# Mutating an antibody Fv against YbaB

The starting design is an antibody Fv modelled against the loops, strands and helices of the conserved DNA-binding protein YbaB from Streptosporangiales.

Target: MTSPTDPFSTGGDQHLGRLLKDFQREMEALDGLRDRIASVRGRGEAADGRVVVDVTQSGALAGITIDPRAMKLGSDRLAAAIMEAAGRAARDAEREAGDVVTPFLTGTPLDDGTGR

Starting design: VH: EVKLHQSGAELVNPGASVKISCKAPGYIDTFPFVEWVKQRPGHGLEWIGEIDAIDGDTNYNEKFKDKATFTADTSSNTAYMQLSSLTSDDSAVYYCAKSNARYWGQGTTVTVSS VL: DIELTQSPSSMYASLGERVTITCKASQDINNFLNWFQQKPGKSPKTLIYHANRLQDGVPSRFSGSGSGQDYSLIISSLEFEDMGIYYCLQYFSDTPTFGGGTKLELK

Predicted starting complex, target first:
């Protein structure tokens, strides 16, 4: 005669195993979302496209392109153009990251280009 | 989207001058460069030069330095190109452009009669 | 002045075909090169800027590649609306110059 008070019956072990698998799947989905956010890039332009800045999701510089004719702006205007382009790039990266996150938060399946 | 609006077609006599306008609303104080390009029928494209509308600095292609004169009016977001001493070789479509010729006006046809 | 030589000067291609147009500069232009399309009676429309960057609103079937003196415009699958003349433009020097153009026609 088996006691109904056994907290570790065969049914309990199967339930715990499923909870651990479900948790692992959720952690893998969150890791996938994190990777997609980390791959986001932002781009901003200034000085009529003669200065272009690319940034990562965190705002770190990923690239700067300066048209040779932009050198005629002088150091002050060129520096201001770089700062303006960087600010625009950062705002662009925030928008792109939001586009990745919004479907996840609304329950919409995340079916984007991270898989190429 | 950058929209560039040029003045209408011109029919002019040899030796005269013509002034073409290019309006770039909402951009000129942030994106001050206006470039000018010549295209003749059956010929290639030629870059004429550019103006920095904020400080008035110009850069002319040496070929056009005695032909073209650029001005700009930031209060109206309008740049101008004046072509002087017109000859039949000046008959062409003239474009304004911005951002290293990424954005183009609709073109202005200049016809120099005999 | 930096000379740009486009090849071919004209070509015929079928719908769905992969099309490659080349632009060779007389010196290294360090990716300061744009590609644009012009249809008869229309102003130019930029497709690619800085050698390989897709202009906003341009279909992703257009791409650019190359470096140094040798650049290519690629149409991965030709569509009916892609007929026209294609030009390259260098802006590495103080005096930008244009290629002679490539006329693309459908078979």
């Amino acid at each position: 005669m088996t006691s109904p008070t056994d907290p570790f019956s065969t049914g309990g072990d199967q339930h715990l195993g499923r909870l651990l698998k479900d948790f692992q799947r959720e952690m893998e989905a969150l890791d996938g979302l994190r990777d997609r956010i980390a791959s986001v890039r932002g781009r901003g332009e200034a000085a009529d496209g003669r200065v272009v800045v690319d940034v990562t999701q965190s705002g770190a510089l990923a690239g700067i392109t300066i048209d040779p004719r932009a050198m005629k702006l002088g150091s002050d205007r060129l520096a201001a153009a770089i700062m303006e382009a960087a600010g625009r790039a950062a705002r662009d990266a925030e928008r792109e990251a939001g586009d990745v996150v919004t479907p996840f938060l609304t329950g919409t399946p995340l079916d984007d280009g991270t898989g190429r | 989207e950058v929209k560039l609006h040029q003045s209408g077609a011109e029919l002019v006599n040899p030796g005269a001058s013509v002034k073409i306008s290019c309006k770039a609303p909402g951009y000129i104080d942030t994106f001050p460069f206006v470039e000018w390009v010549k295209q003749r029928p059956g010929h290639g494209l030629e870059w004429i030069g550019e103006i920095d509308a904020i400080d008035g600095d110009t850069n002319y292609n040496e070929k056009f330095k005695d032909k073209a004169t650029f001005t700009a009016d930031t209060s109206s977001n309008t740049a101008y190109m004046q072509l002087s001493s017109l000859t039949s070789d000046d008959s062409a479509v003239y474009y304004c452009a911005k951002s290293n010729a990424r954005y183009w006006g609709q073109g202005t046809t200049v016809t120099v009669s005999s | 002045d930096i000379e740009l030589t486009q090849s071919p000067s004209s070509m015929y291609a079928s719908l769905g075909e992969r099309v490659t147009i080349t632009c060779k500069a007389s010196q290294d232009i360090n990716n300061f090169l744009n590609w644009f399309q012009q249809k008869p009676g229309k102003s130019p429309k930029t497709l690619i800027y800085h050698a390989n960057r897709l202009q906003d609103g341009v279909p992703s079937r257009f791409s650019g590649s190359g470096s140094g003196q040798d650049y290519s415009l690629i149409i991965s699958s030709l569509e009916f609306e892609d007929m026209g003349i294609y030009y390259c433009l260098q802006y590495f020097s103080d005096t930008p110059t244009f290629g002679g153009g490539t006329k693309l026609e459908l078979k």

Numbering is sequential along each chain. Binder residues carry VH or VL, and all others belong to the target. Every structure and effect on binding here is computed rather than measured.

VH E35 and VH E50 form salt bridges with R69, the latter also with R50, while VH D52 and VH D55 pair with R77. VH F33, VH K98 and VH S99 gather around the loop residue D48, and VH N100 hydrogen-bonds to D67 and R69. VL F32 lies along T65 to P68. Each mutant is compared with its parent, the best design so far.

## 1. VH E50L

Problem: Could VH E50L weaken the interaction with the target?

Solution: Yes, it is predicted to weaken it greatly, so the parent stays. The CDR-H2 glutamate pairs with R50 and R69, and with leucine no reliable pose emerges. These arginines probably need a negative partner here.

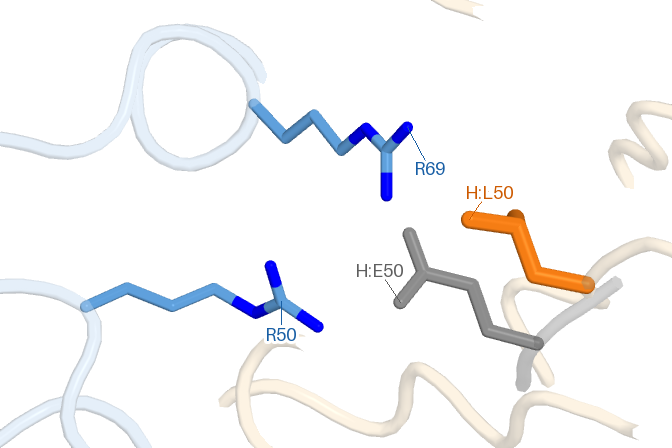
VH E50L beside target R50 and R69, with the old side chain gray, the new one orange and target residues blue. These views use one predicted model apiece and draw its polar contacts as dashes; the text goes by what most predictions agree on, which may be fewer bonds.

## 2. VL F92L

Problem: Does VL F92L undermine what the parent does well?

Solution: No, it is predicted to keep pace, and the parent is retained. Both side chains only graze P68 from CDR-L3, so there seems little to lose.

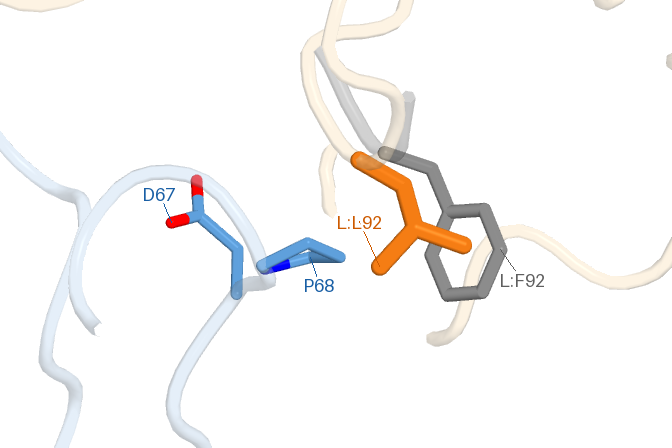
VL F92L near target D67 and P68, with the parent laid onto the new pose.

## 3. VH S99T and VL F92W/S93D

Problem: Is VH S99T with VL F92W/S93D deleterious to binding?

Solution: Yes, it is computed to be deleterious and is dropped. VH T99 still hydrogen-bonds to D48 but loses serine's bond to that residue's backbone, and VH F33 stops packing against D48 and L73. VL W92 settles against P68, VL D93 remains peripheral, and VH D57 gains a salt bridge with K72. Disruption around D48 may outweigh the gains, though no mutation is isolated.

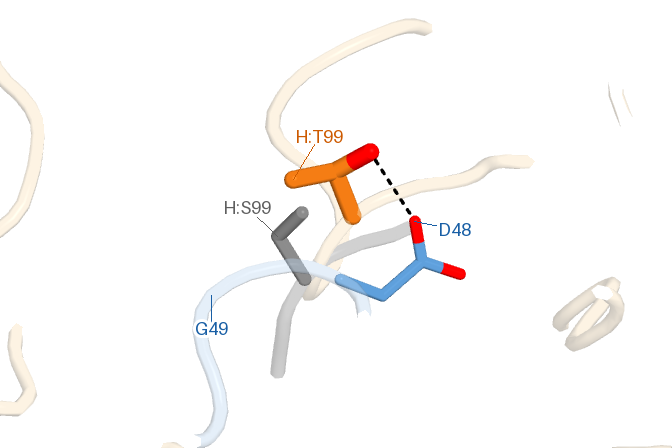
VH S99T beside target D48 and G49.

## 4. VH F33L

Problem: Assume VH F33L is introduced. Is binding predicted to drop?

Solution: Yes, it is predicted to drop sharply, and the parent stays. The CDR-H1 phenylalanine rests against D48, R50 and L73, and its backbone hydrogen-bonds to D48. The leucine mutant cannot be placed with confidence, suggesting that the ring's size and shape matter beyond hydrophobicity.

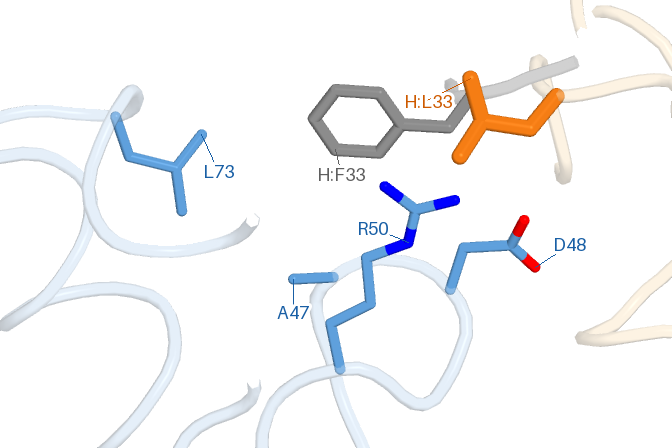
VH F33L among target A47, D48, R50 and L73.

## 5. VH A101F

Problem: Could VH A101F weaken the interaction?

Solution: Unlikely; it is expected to strengthen it, and this mutant becomes the parent. The CDR-H3 alanine has no lasting target contact, and phenylalanine only brushes R69. Elsewhere, VH E35 gains a salt bridge with R50, the VH S99 backbone bonds to D48, and VL F92 packs against P68. The ring may help indirectly by positioning neighbouring loops.

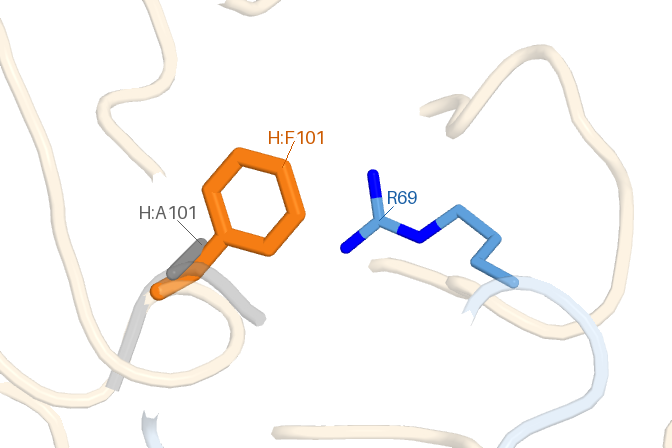
VH A101F near target R69.

## 6. VL Q55M

Problem: Does VL Q55M undermine the parent's hold on the target?

Solution: No, it is predicted to build on it and is carried forward. Neither residue at this CDR-L2 position contacts the target consistently. A salt bridge appears between VH D29 and R88, but the contacts do not explain how the mutation helps.

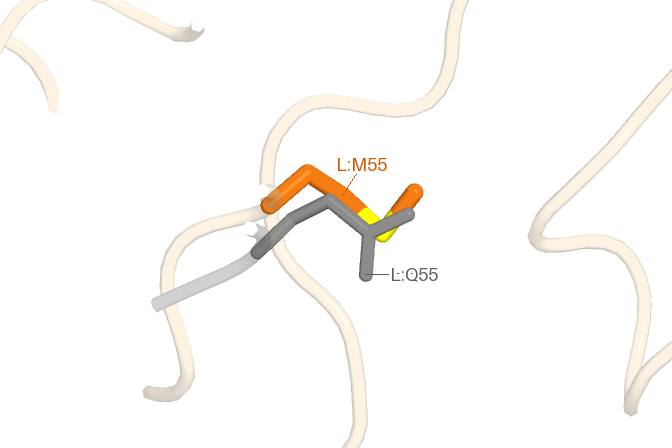
VL Q55M, with no target residue close enough to be drawn.

## 7. VH P32L and VL F32H/F92Y

Problem: Is VH P32L with VL F32H/F92Y deleterious to binding?

Solution: No, it is predicted to be advantageous, and all three mutations join the parent. VH L32 extends proline's packing on D48 to A47. VL H32 gives up T65 but hydrogen-bonds to D67, which phenylalanine's side chain cannot do, while VL Y92 stays against P68. K72 switches its salt bridge from VL D94 to VH E50, and the VL Y91 backbone bonds to R69. Both packing and polarity may help, but the credit belongs to the set.

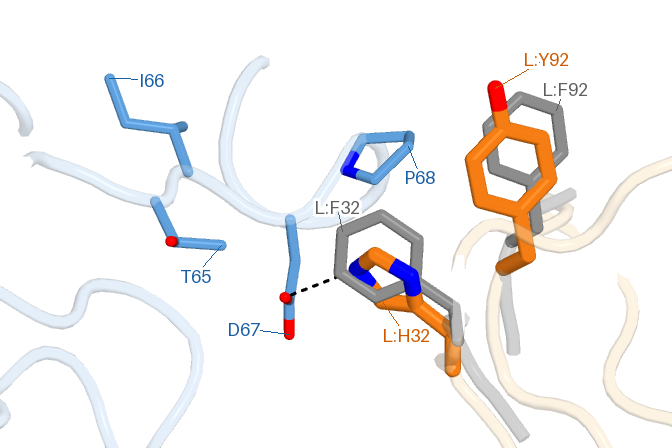
VL F32H/F92Y beside target T65, I66, D67 and P68.

## 8. VH F33I and VL Y91D/S93T

Problem: Assume VH F33I and VL Y91D/S93T are introduced. Is binding predicted to drop?

Solution: Yes, a large drop is predicted, and the set is discarded. VH I33 keeps R50 but loses L73. VL D91 loses the backbone bond to R69 and puts negative charge near D67, while VL T93 loses a faint contact with R69. The pose shifts, moving VH D29 from R88 toward D48. Lost packing and repulsion between acids may both contribute.

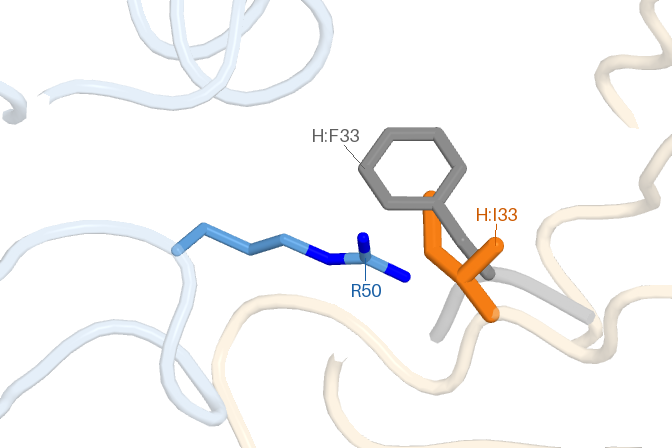
VH F33I beside target R50, with the parent laid onto the new pose.

## 9. VH D52E/N100M/F101H

Problem: Could VH D52E/N100M/F101H weaken the interaction?

Solution: Yes, it is expected to weaken it severely, so the parent stays. VH E52 preserves the salt bridge with R77, and VH H101 no longer brushes R69. VH M100 replaces asparagine's hydrogen bonds to D67, R69 and the G49 backbone with packing against G49, R50 and D67. VL H32 also loses its bond to D67. Damage to this polar network is a plausible cause, though VH N100M is not tested alone.

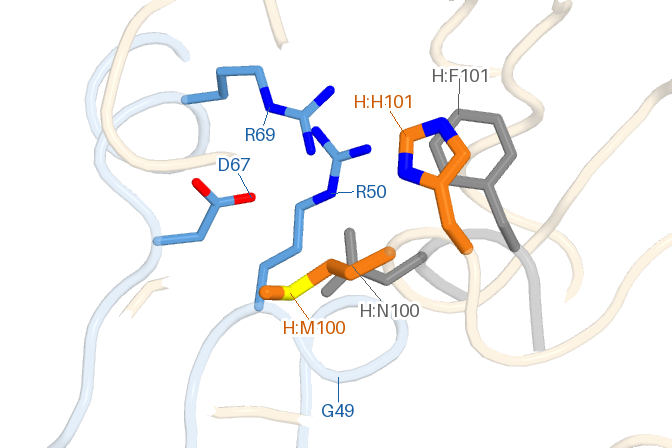
VH N100M/F101H among target G49, R50, D67 and R69.

## 10. VH D52H/I54Q and VL H32W

Problem: Does VH D52H/I54Q with VL H32W undermine the parent's interface?

Solution: Yes, it is predicted to undermine it badly and is not kept. VH H52 loses the salt bridge with R77, which VH Q54, like isoleucine, only skims. VL W32 lies along T65 to D67 without histidine's hydrogen bond. Either polar loss could matter, as could the broken pairing of VH E50 with K72.

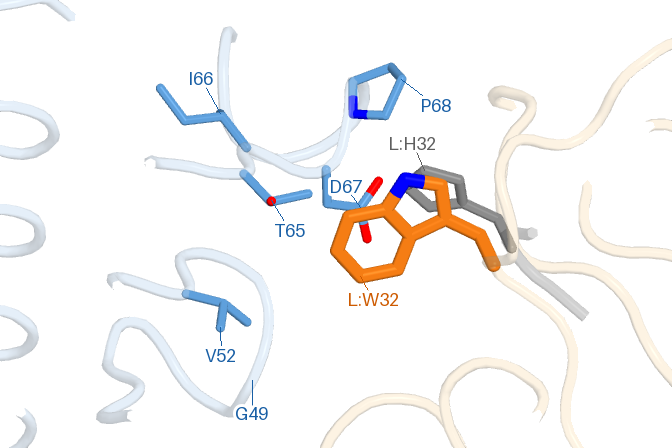
VL H32W near target G49, V52 and T65 to P68.

## 11. VH F33W/E50W and VL H32E

Problem: Is VH F33W/E50W with VL H32E deleterious to binding?

Solution: Yes, it is computed to be highly deleterious, and the parent stays. In the parent, VH F33 rests on R50 and L73, VH E50 pairs with R50, R69 and K72, and VL H32 bonds to D67. The mutant has no dependable pose, so crowding, lost charge pairing and repulsion from D67 are only possible explanations.

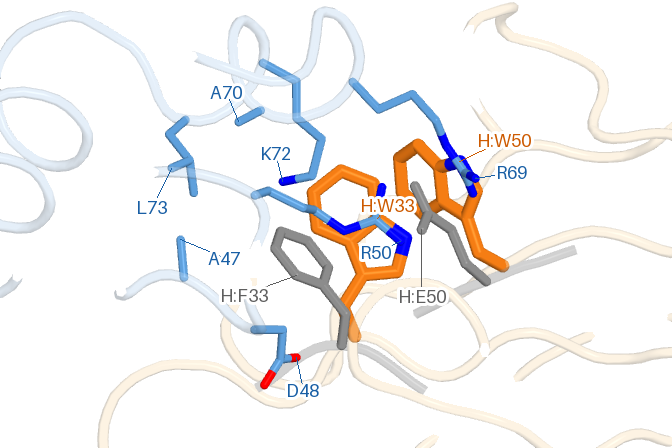
VH F33W/E50W among target residues including R50, R69, K72 and L73.

## 12. VH E35W/E50Y/I54W

Problem: Assume VH E35W/E50Y/I54W is introduced. Is binding predicted to drop?

Solution: Yes, it is predicted to fall steeply, and the set is dropped. VH I54 hardly reaches R77, but both glutamates pair with R50 and R69. With aromatics at these positions, no convincing pose is found, probably because bulky neutral rings cannot balance the arginines' charge.

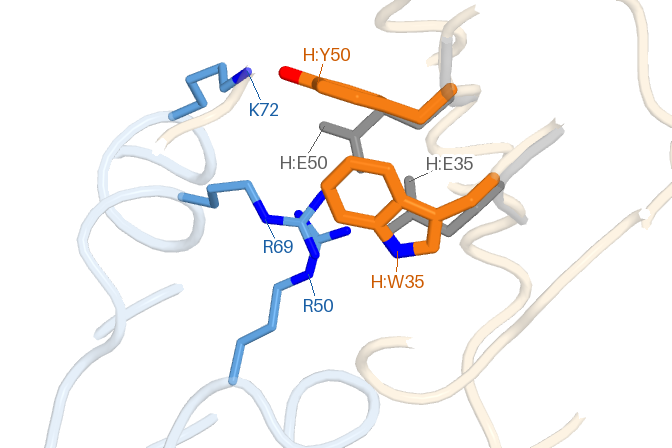
VH E35W/E50Y near target R50, R69 and K72, with the mutant laid onto the parent's pose.

## 13. VH S99A

Problem: Could VH S99A weaken the interaction?

Solution: Unlikely; predicted binding stays similar, and the parent is retained. Alanine loses serine's hydrogen bonds to D48, and VH N100 lets go of the G49 backbone. A new bond from the VH F33 backbone to D48 may compensate.

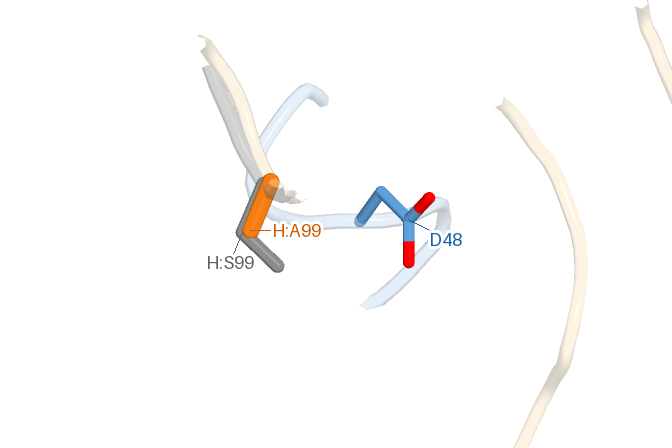
VH S99A beside target D48.

## 14. VH D55T

Problem: Does VH D55T undermine what the parent does well?

Solution: No, it is expected to keep pace, though it is not adopted. The salt bridge with R77 fades to a glancing contact. VH D52 still pairs with that arginine, which may make the neighbouring acid dispensable.

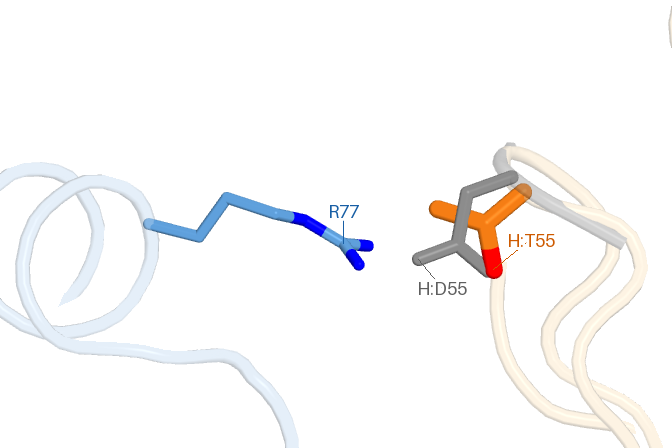
VH D55T beside target R77.

## 15. VH K98S

Problem: Is VH K98S deleterious to binding?

Solution: Yes, it is predicted to be deleterious, so lysine stays. Short, neutral serine scarcely reaches D48 and cannot replace the salt bridge. The VH F33 backbone gains a bond to D48, apparently too little to offset the lost charge.

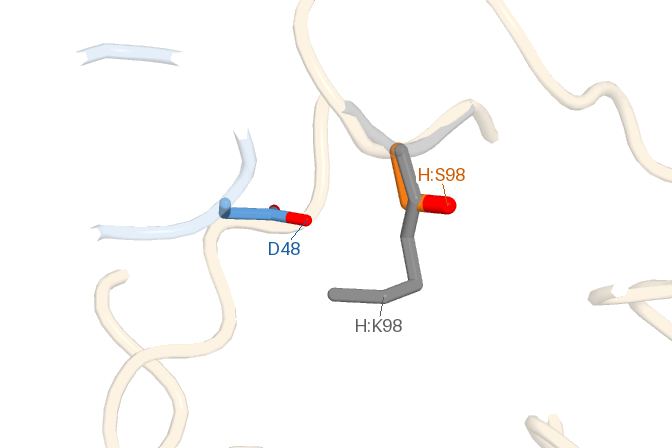
VH K98S beside target D48.

## 16. VH F33I and VL Y92L/D94H

Problem: Assume VH F33I and VL Y92L/D94H are introduced. Is binding predicted to drop?

Solution: Yes, it is predicted to drop greatly, and the parent stays. VH I33 keeps R50 but exchanges L73 for R69, VL L92 leaves P68, and VL H94, like aspartate, only grazes R69. The Fv shifts, and VH E50 loses its salt bridges with R50 and K72. The lost rings may help hold the pose, but their effects cannot be separated.

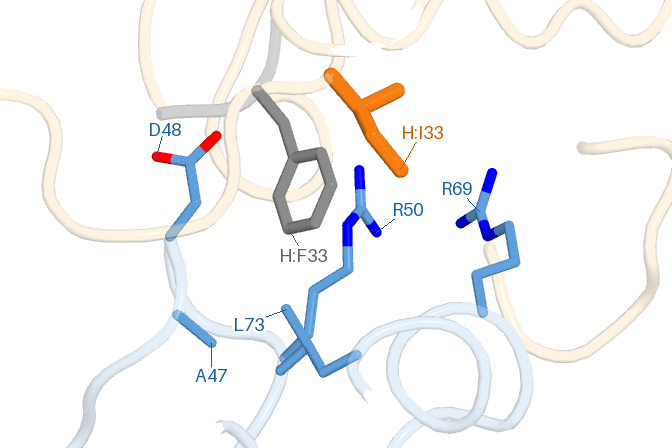
VH F33I among target A47, D48, R50, R69 and L73.

## What this target wants

The best design is mutant 7, carrying VH P32L/A101F and VL F32H/Q55M/F92Y. It is predicted to bind far better than the starting design, with a confidently modelled interface.

Final design: VH: EVKLHQSGAELVNPGASVKISCKAPGYIDTFLFVEWVKQRPGHGLEWIGEIDAIDGDTNYNEKFKDKATFTADTSSNTAYMQLSSLTSDDSAVYYCAKSNFRYWGQGTTVTVSS VL: DIELTQSPSSMYASLGERVTITCKASQDINNHLNWFQQKPGKSPKTLIYHANRLMDGVPSRFSGSGSGQDYSLIISSLEFEDMGIYYCLQYYSDTPTFGGGTKLELK

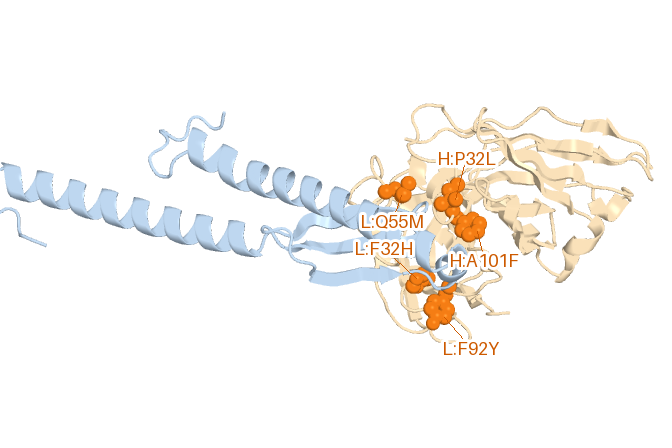
The final complex, with the target pale blue, the binder pale orange and side chains that differ from the start as orange spheres.

The predictions favor acids facing the target's basic patch of R50, R69 and K72, an aromatic ring against R50 and L73, and a positive charge beside D48. Single mutations support VH E50, VH F33 and VH K98 in those respective roles.

Evidence from combined mutations is less direct. It favors acids at VH 35 and VH 52, hydrogen bonding to D67 from VH N100 and VL H32, leucine at VH 32 against A47, and a ring at VL 92 against P68. VH F101 and VL M55 each improve predicted binding with little or no direct contact, while VH 99 tolerates alanine and VH 55 tolerates threonine.

The predictions disfavor hydrophobic or aromatic replacements for the central glutamates, aliphatic residues at VH 33, and loss of the charge at VH 98. More tentatively, they argue against placing acids near D67 or trading its hydrogen bonds for bulk.